The target is VirK, a protein from Legionella, and the sequence used here may cover just one domain of it. The binding site is made mostly of loops, and the binder is a helical miniprotein of 90 residues.

Target sequence: MKKSIAFCMFVALNVQAAPLASYEQIVEAVHNGLGIRYVVDWDLCKTSVPEIPPEFSSSYTPDNVIISKKGMLASRGMTYTHEIRQAPGLGPVNQAYVYMLDNNNVLKVINRFLDPVTNIEKMKAVEATCVLGEGVKVFSIA

Starting binder: SEQERRLRELEELEKRMRIAAQMLDEEDREKYEKYLKRFKEILKEFEENIPKGDKSELQQLNMRMYFLQYEMKKIAKKHGVEGLVSSEDD

This is the structural model for those sequences.
Amino acid sequence: MKKSIAFCMFVALNVQAAPLASYEQIVEAVHNGLGIRYVVDWDLCKTSVPEIPPEFSSSYTPDNVIISKKGMLASRGMTYTHEIRQAPGLGPVNQAYVYMLDNNNVLKVINRFLDPVTNIEKMKAVEATCVLGEGVKVFSIA
Amino acid sequence: SEQERRLRELEELEKRMRIAAQMLDEEDREKYEKYLKRFKEILKEFEENIPKGDKSELQQLNMRMYFLQYEMKKIAKKHGVEGLVSSEDD
Repeated sequence: MKKSIAFCMFVALNVQAAPLASYEQIVEAVHNGLGIRYVVDWDLCKTSVPEIPPEFSSSYTPDNVIISKKGMLASRGMTYTHEIRQAPGLGPVNQAYVYMLDNNNVLKVINRFLDPVTNIEKMKAVEATCVLGEGVKVFSIA
Repeated sequence: SEQERRLRELEELEKRMRIAAQMLDEEDREKYEKYLKRFKEILKEFEENIPKGDKSELQQLNMRMYFLQYEMKKIAKKHGVEGLVSSEDD
């Protein structure tokens, strides 16, 4: 006499995290101890150099977030870049950037291009303005 | 100076860009002329900024003109006149 073995199958539901919809939700997430990640489609942002189409998206997960009581959420970073695709021949730079999200759901990004040795600006900073939910999405991360 | 040499290269390029415009069909010429107008505006700003000596400003202006040239080259290529709007170091 053979014994039948019943199989229990659990179906794991994979739910993609929804982006945070507003400055207020982002501030709430940070106050609850969550990290955030910016995902920017630069082609959907207004830049100070409209003649140079970005043609890329990027993500940035800040190590630190500063929230002012005046309605600004800011993060700073710096990264070494050997060559910028949009600026061939410029050579290596330290990209010093600031992300500033205001309480009107507008992200402003300032990107400075510094010589890695001398810290002298090699090219005038590029500024971008992106609207939350249009050119930029923000996700909470645990 | 290096910046004055670049200015003369860009001025010669702009002259060839005007010649190439005459060889385009109406639709492509309309798009091309918008790029050319902007190129000329930035070229004027480049020239005005040479005596100010701000290399970072001149570098950005030069890159903006490079991308306008790139767009104009794509249109010129469709009409067989890409060589008119190309730089020496192509």

The starting binder meets the target mainly through its third helix, which lies against three stretches of VirK: V49 to P53, Q86 to L90, and E121 to A125. From the binder's second helix, R38 and I42 reach target E51. All the structures and binding effects described here are predicted by computation, and none has been measured. Each step makes a mutation in the running best and is judged against it.

What happens with I42->M, in the binder's second helix? Predicted binding is much weaker. The isoleucine rests against target E51, and with methionine the model cannot place the binder with confidence. A flexible side chain may fit less well than a branched one, but that small contact does not explain so large a loss.

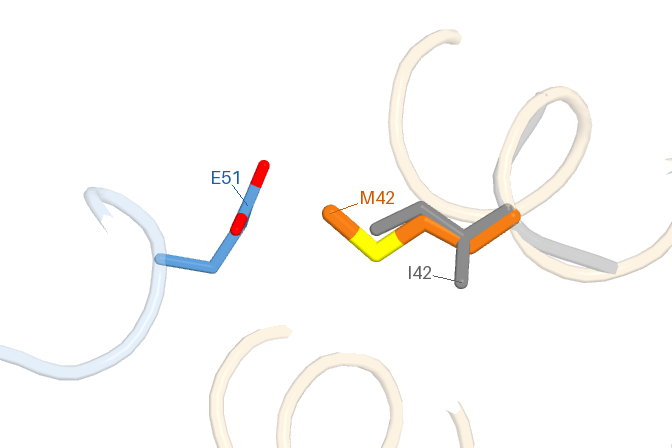
Binder mutation I42->M is overlaid on the earlier design's pose beside target E51, with the old side chain gray, the new one orange and the target blue. The close-ups each come from a single predicted structure, whose polar contacts are dashed; a bond that most other predictions lack is treated as absent in the text.

How does S56->A, early in the third helix, fare? It comes out ahead in the prediction and becomes the running best. Serine and alanine both touch target E121 and M123, and both make a backbone-to-backbone hydrogen bond with target K124. The unchanged contacts leave the gain unexplained, though alanine's preference for helices may contribute.

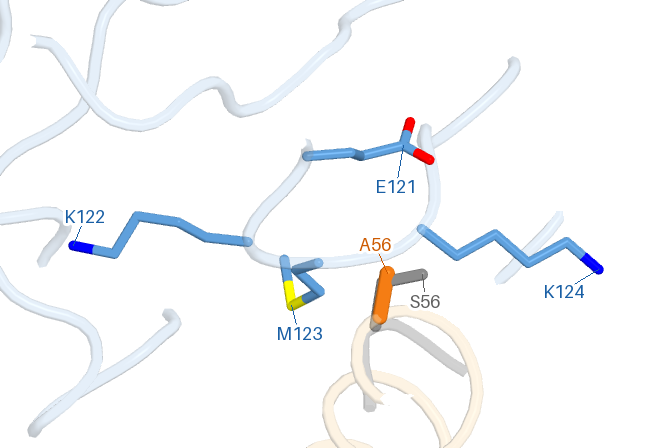
Binder mutation S56->A is shown with target E121, K122, M123 and K124.

One turn along the helix, what does Q60->A do? The variant is expected to be a far weaker binder. The glutamine lies against target V49, M123 and K124 and hydrogen bonds to the backbone of K124 and A125. With alanine, no reliable complex emerges, probably because a methyl group can neither fill that space nor make hydrogen bonds.

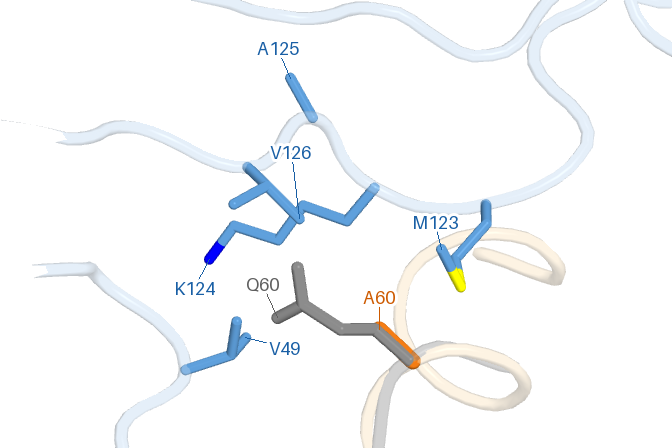
Binder mutation Q60->A is overlaid on the earlier pose, near target V49, M123, K124 and A125.

What about a larger side chain, with A56->W? This is computed to be strongly unfavorable. Alanine sits against target E121 and M123 while its backbone bonds to K124, whereas the tryptophan variant has no dependable placement. Where two backbones come this close, a bulky ring may be hard to accommodate.

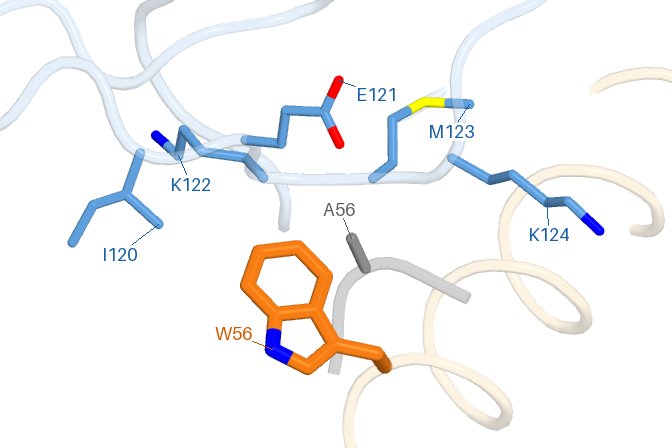
Binder mutation A56->W appears beside target residues I120 through K124.

How does the interface respond to M63->R, in the middle of the third helix? The design is much less likely to bind, by the model. Methionine touches target A87, P88 and M123, all nonpolar, and with arginine the binder's position becomes uncertain. The likely cost is bringing a charge into a greasy patch.

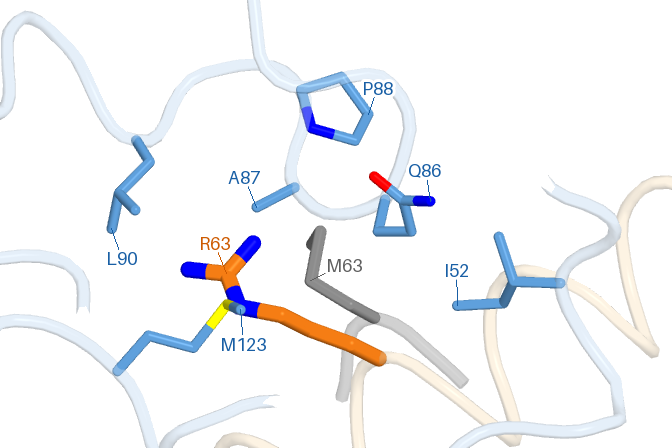
Binder mutation M63->R is shown among target Q86, A87, P88 and M123.

What follows from Q60->H? Predicted binding is stronger, and H60 joins A56 in the running best. Histidine gives up glutamine's hydrogen bonds to the target backbone and its contact with M123, but stays against V49 and K124 and now touches and hydrogen bonds to target S48. A polar ring that both fills space and finds a partner plausibly suits this spot.

The surroundings shift too, and may share in the gain. Binder M63 picks up target V49 and Q86, and binder Y66 picks up Q86, while binder I42, A56 and E57 lose their packing against target E51, E121 and K124, respectively.

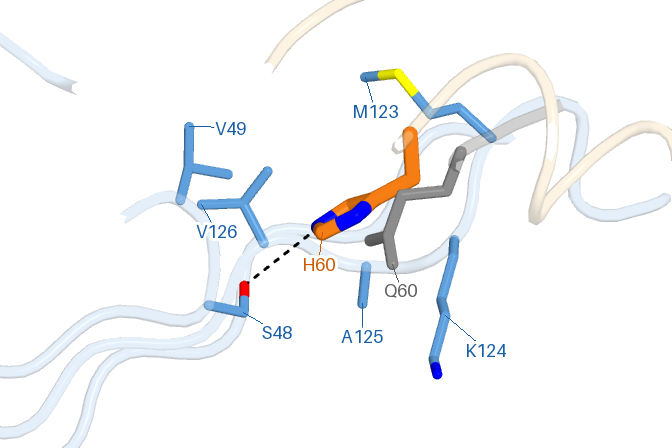
Binder mutation Q60->H is shown with target S48, V49, M123 and K124.

Where does L68->M, farther along the third helix, leave the design? Predicted binding is about the same, so the leucine stays. Either side chain leans on target E51. The variant also brings binder I42 against E51 and lets binder Y70 touch and hydrogen bond to target E55, a reminder that added contacts need not improve a prediction.

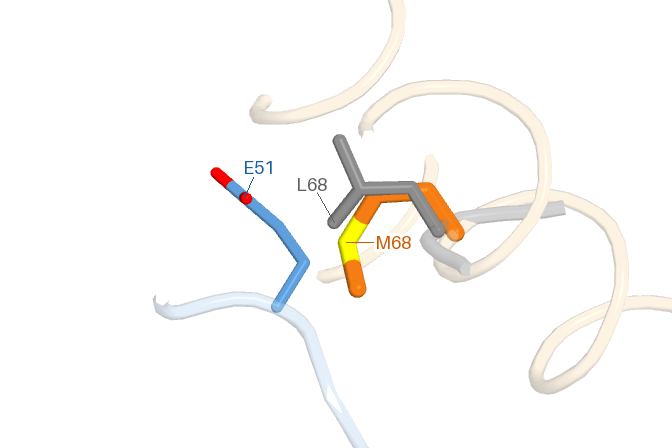
Binder mutation L68->M appears next to target E51.

What is the effect of R64->N? It falls far behind in the prediction. From the third helix, arginine lies along target V49 and E51 and forms a salt bridge with E51. The asparagine variant cannot be docked with confidence, which suggests that the long reach, the positive charge or both matter here.

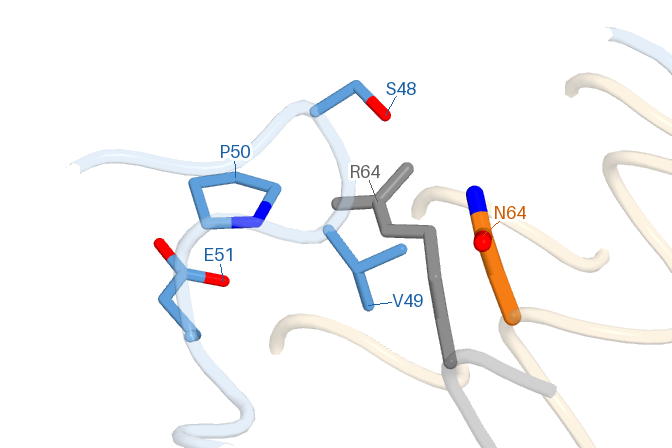
Binder mutation R64->N is shown with target S48, V49, P50 and E51.

What if one aromatic residue replaces another on this helix, as in Y66->W? The mutation is computed to be favorable and is carried forward. Tyrosine touches target Q86 and P88. Tryptophan keeps both, extends to target F56 and R85, and hydrogen bonds to the backbone of R85, while binder Y70 gains a contact and a hydrogen bond with target E55. The broader ring, with its NH donor, seems well matched to a loop that offers both a surface to cover and a backbone carbonyl.

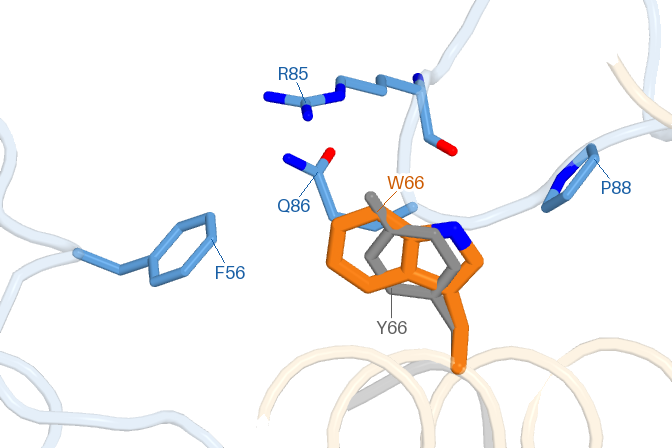
Binder mutation Y66->W is shown among target F56, R85, Q86 and P88.

Next door, how does F67->E turn out? Predicted binding is far weaker. The phenylalanine sits at the center of the interface, surrounded by target V49, E51, I52, P53, F56 and Q86, and with glutamate the model finds no trustworthy arrangement. The mutation probably strips away nonpolar packing while putting a negative charge near target E51.

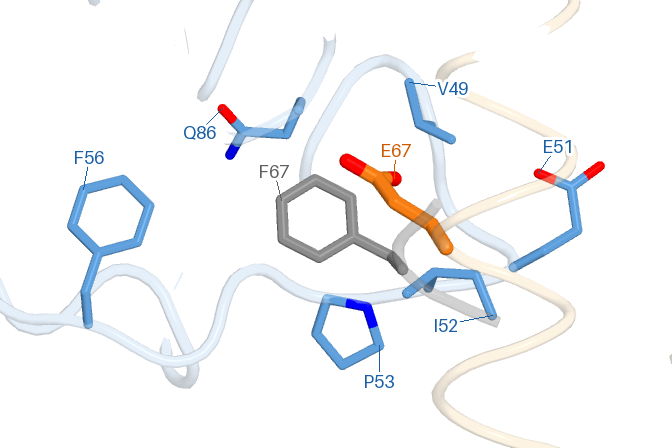
Binder mutation F67->E appears with target V49, E51, I52, P53, F56 and Q86.

What comes of removing a charge from the third helix with E71->Q? The prediction is essentially unchanged, and the running best keeps E71. Glutamate touches target P53 and lies near the like charge of target E55. Glutamine keeps the P53 contact without that charge, so any repulsion appears to cost little.

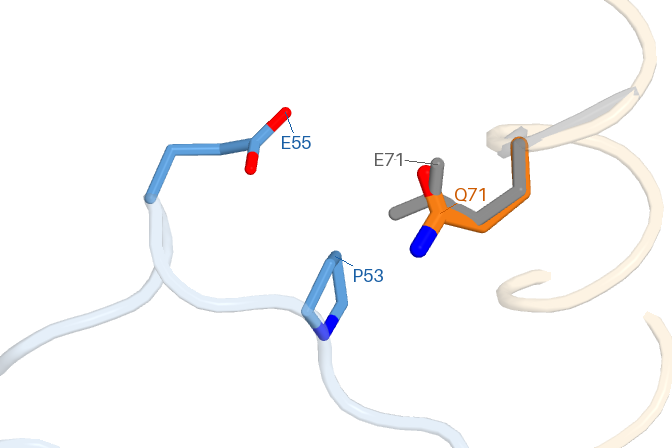
Binder mutation E71->Q is shown beside target P53 and E55.

And P51->A, in the binder's second helix? It comes out level in the prediction and is not kept. Neither proline nor alanine makes a lasting contact with the target. Alanine generally suits helices better, but no benefit shows at this position.

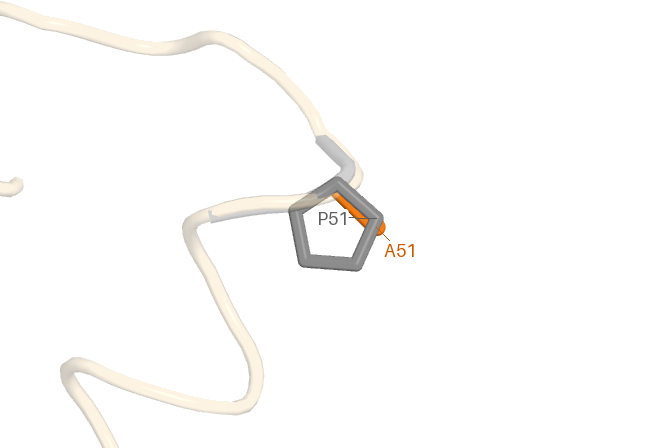
Binder mutation P51->A is shown with no target residue close enough to draw.

How does I42->L compare with the running best? It is expected to bind about equally well, and isoleucine remains. Both residues only graze target E51. Leucine's acceptability suggests that isoleucine's exact shape is unnecessary here, although methionine, tried in the starting design, is not a like-for-like comparison.

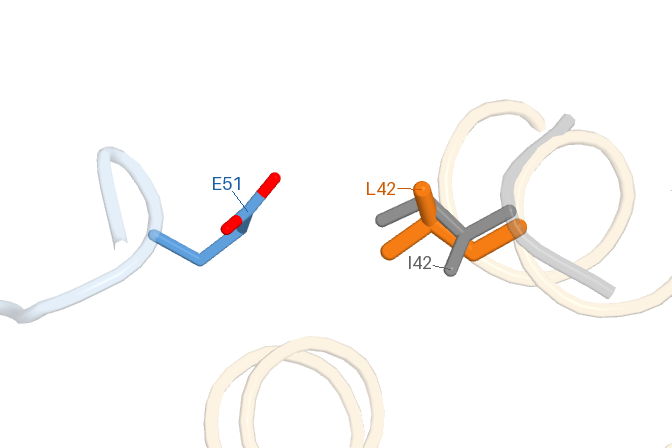
Binder mutation I42->L appears near target E51.

With H60 and W66 now in the binder, what does A56->W do? It comes out behind in the prediction, though less severely than before. Tryptophan preserves alanine's contact with target M123 and the backbone bond to K124, and adds packing against K124, while binder H60 gains M123. These contacts do not account for the loss, but both attempts are consistent with a position that prefers a small residue.

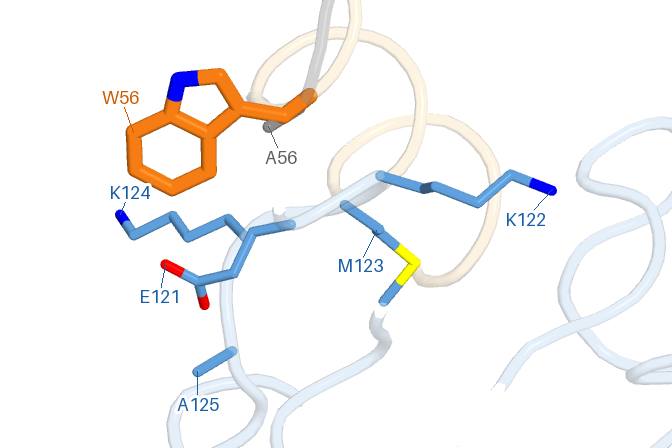
Binder mutation A56->W is shown along target residues E121 through A125.

What does K78->R, late in the third helix, bring? The mutation is computed to be neutral, so lysine stays. Both side chains are positive, and neither is in steady contact with the target, which probably explains the indifference.

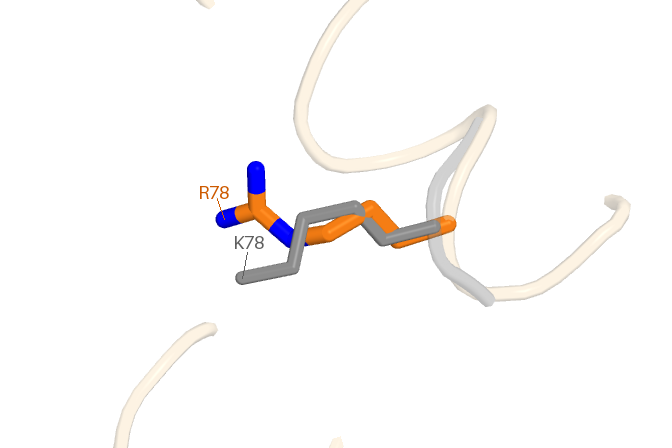
Binder mutation K78->R is shown with no target residue within drawing range.

What happens when Y70->F takes a hydroxyl off the third helix? Predicted binding holds about steady, and the running best retains tyrosine. Both rings lie against target P53, E55 and F56, but only tyrosine hydrogen bonds to E55. That bond seems to add little, perhaps because water competes for it.

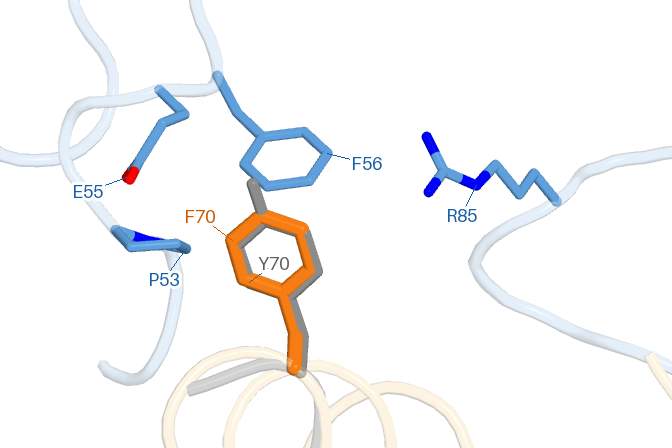
Binder mutation Y70->F appears with target P53, E55, F56 and R85.

How does the design take E71->G? It is about as likely to bind as before, by the model, and the mutation is set aside. Glycine loses the contact with target P53 along with the charge near E55, while binder A56 regains target E121. Together with the glutamine result, this suggests that the side chain at binder position 71 matters little.

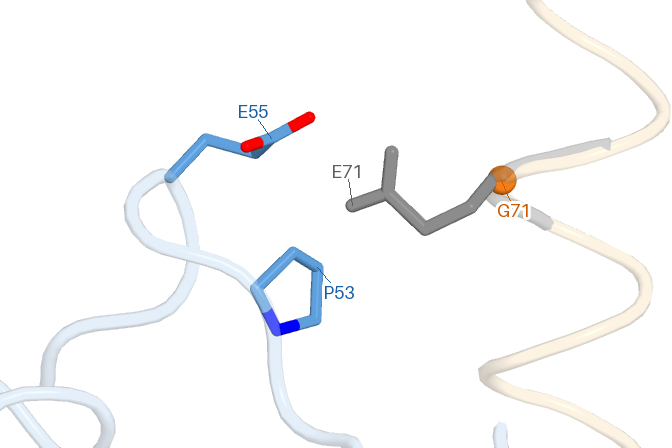
Binder mutation E71->G is shown near target P53 and E55.

What is the result of M63->S? It is computed to be highly unfavorable. In the running best, methionine touches target V49, Q86 and M123, and with serine the bound arrangement is no longer clear. Since both long, charged arginine and short, polar serine fare badly, the position appears to need a sizable nonpolar side chain.

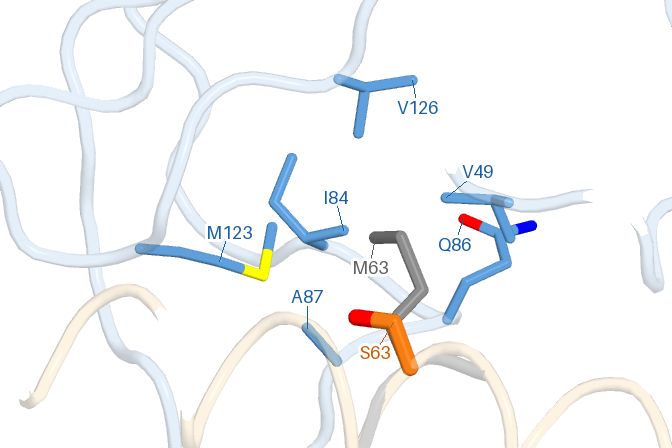
Binder mutation M63->S is overlaid on the earlier pose, among target V49, Q86, A87 and M123.

Where does F67->V lead? The variant is expected to be a much weaker binder. Valine still touches target E51 and Q86 but loses the ring's contacts with V49, I52, P53 and F56. Binder W66 also loses target F56 and its hydrogen bond to R85, and binder Y70 loses target P53. Being nonpolar is apparently not enough: the large ring seems to fill this space and help seat its neighbors.

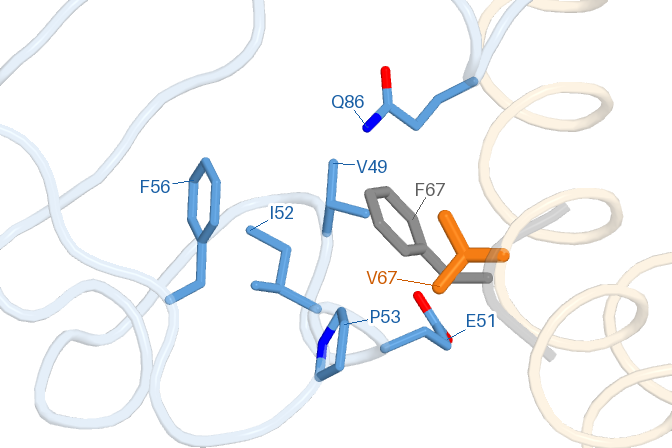
Binder mutation F67->V is shown among target V49, E51, I52, P53, F56 and Q86.

The best design overall carries S56->A/Q60->H/Y66->W. Its predicted binding is much stronger than that of the starting design, and its interface is modelled with confidence.

Final binder: SEQERRLRELEELEKRMRIAAQMLDEEDREKYEKYLKRFKEILKEFEENIPKGDKAELQHLNMRMWFLQYEMKKIAKKHGVEGLVSSEDD

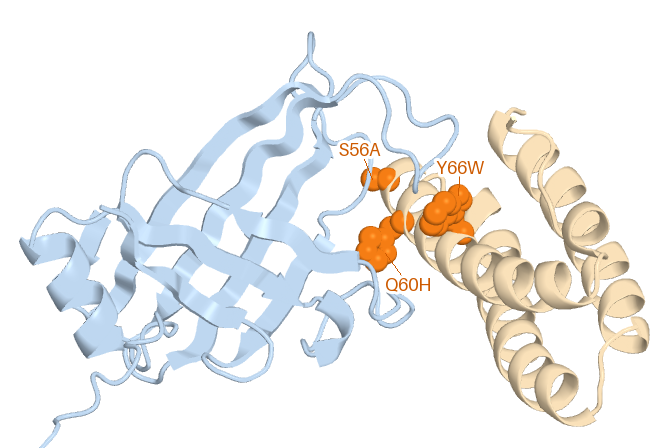
The whole final complex shows the target in pale blue and the binder in pale orange, with the side chains from S56->A/Q60->H/Y66->W as orange spheres.

Against VirK, the predictions favor a binder whose third helix carries the interface through positions 60, 63, 64, 66 and 67. At the center, they favor a large aromatic ring at 67, against target V49, I52, P53 and F56, and a sizable nonpolar residue such as methionine at 63, against target V49, Q86 and M123. Around these, they favor tryptophan at 66 to cover the target's R85 to P88 loop and bond to its backbone, arginine at 64 to pair with target E51, and a substantial hydrogen-bonding residue at 60, with histidine ahead of glutamine. At binder position 56, whose backbone bonds to target K124, alanine does best of the residues tried.

The predictions argue against bulk at binder position 56, alanine at 60, a charged or small residue at 63 or 67, and asparagine in place of arginine at 64. Methionine at 42 is also disfavored, for unclear reasons. The mutations tried at binder positions 51, 68, 70, 71 and 78, like leucine at 42, leave predicted binding about the same, so these look like the places with the most freedom.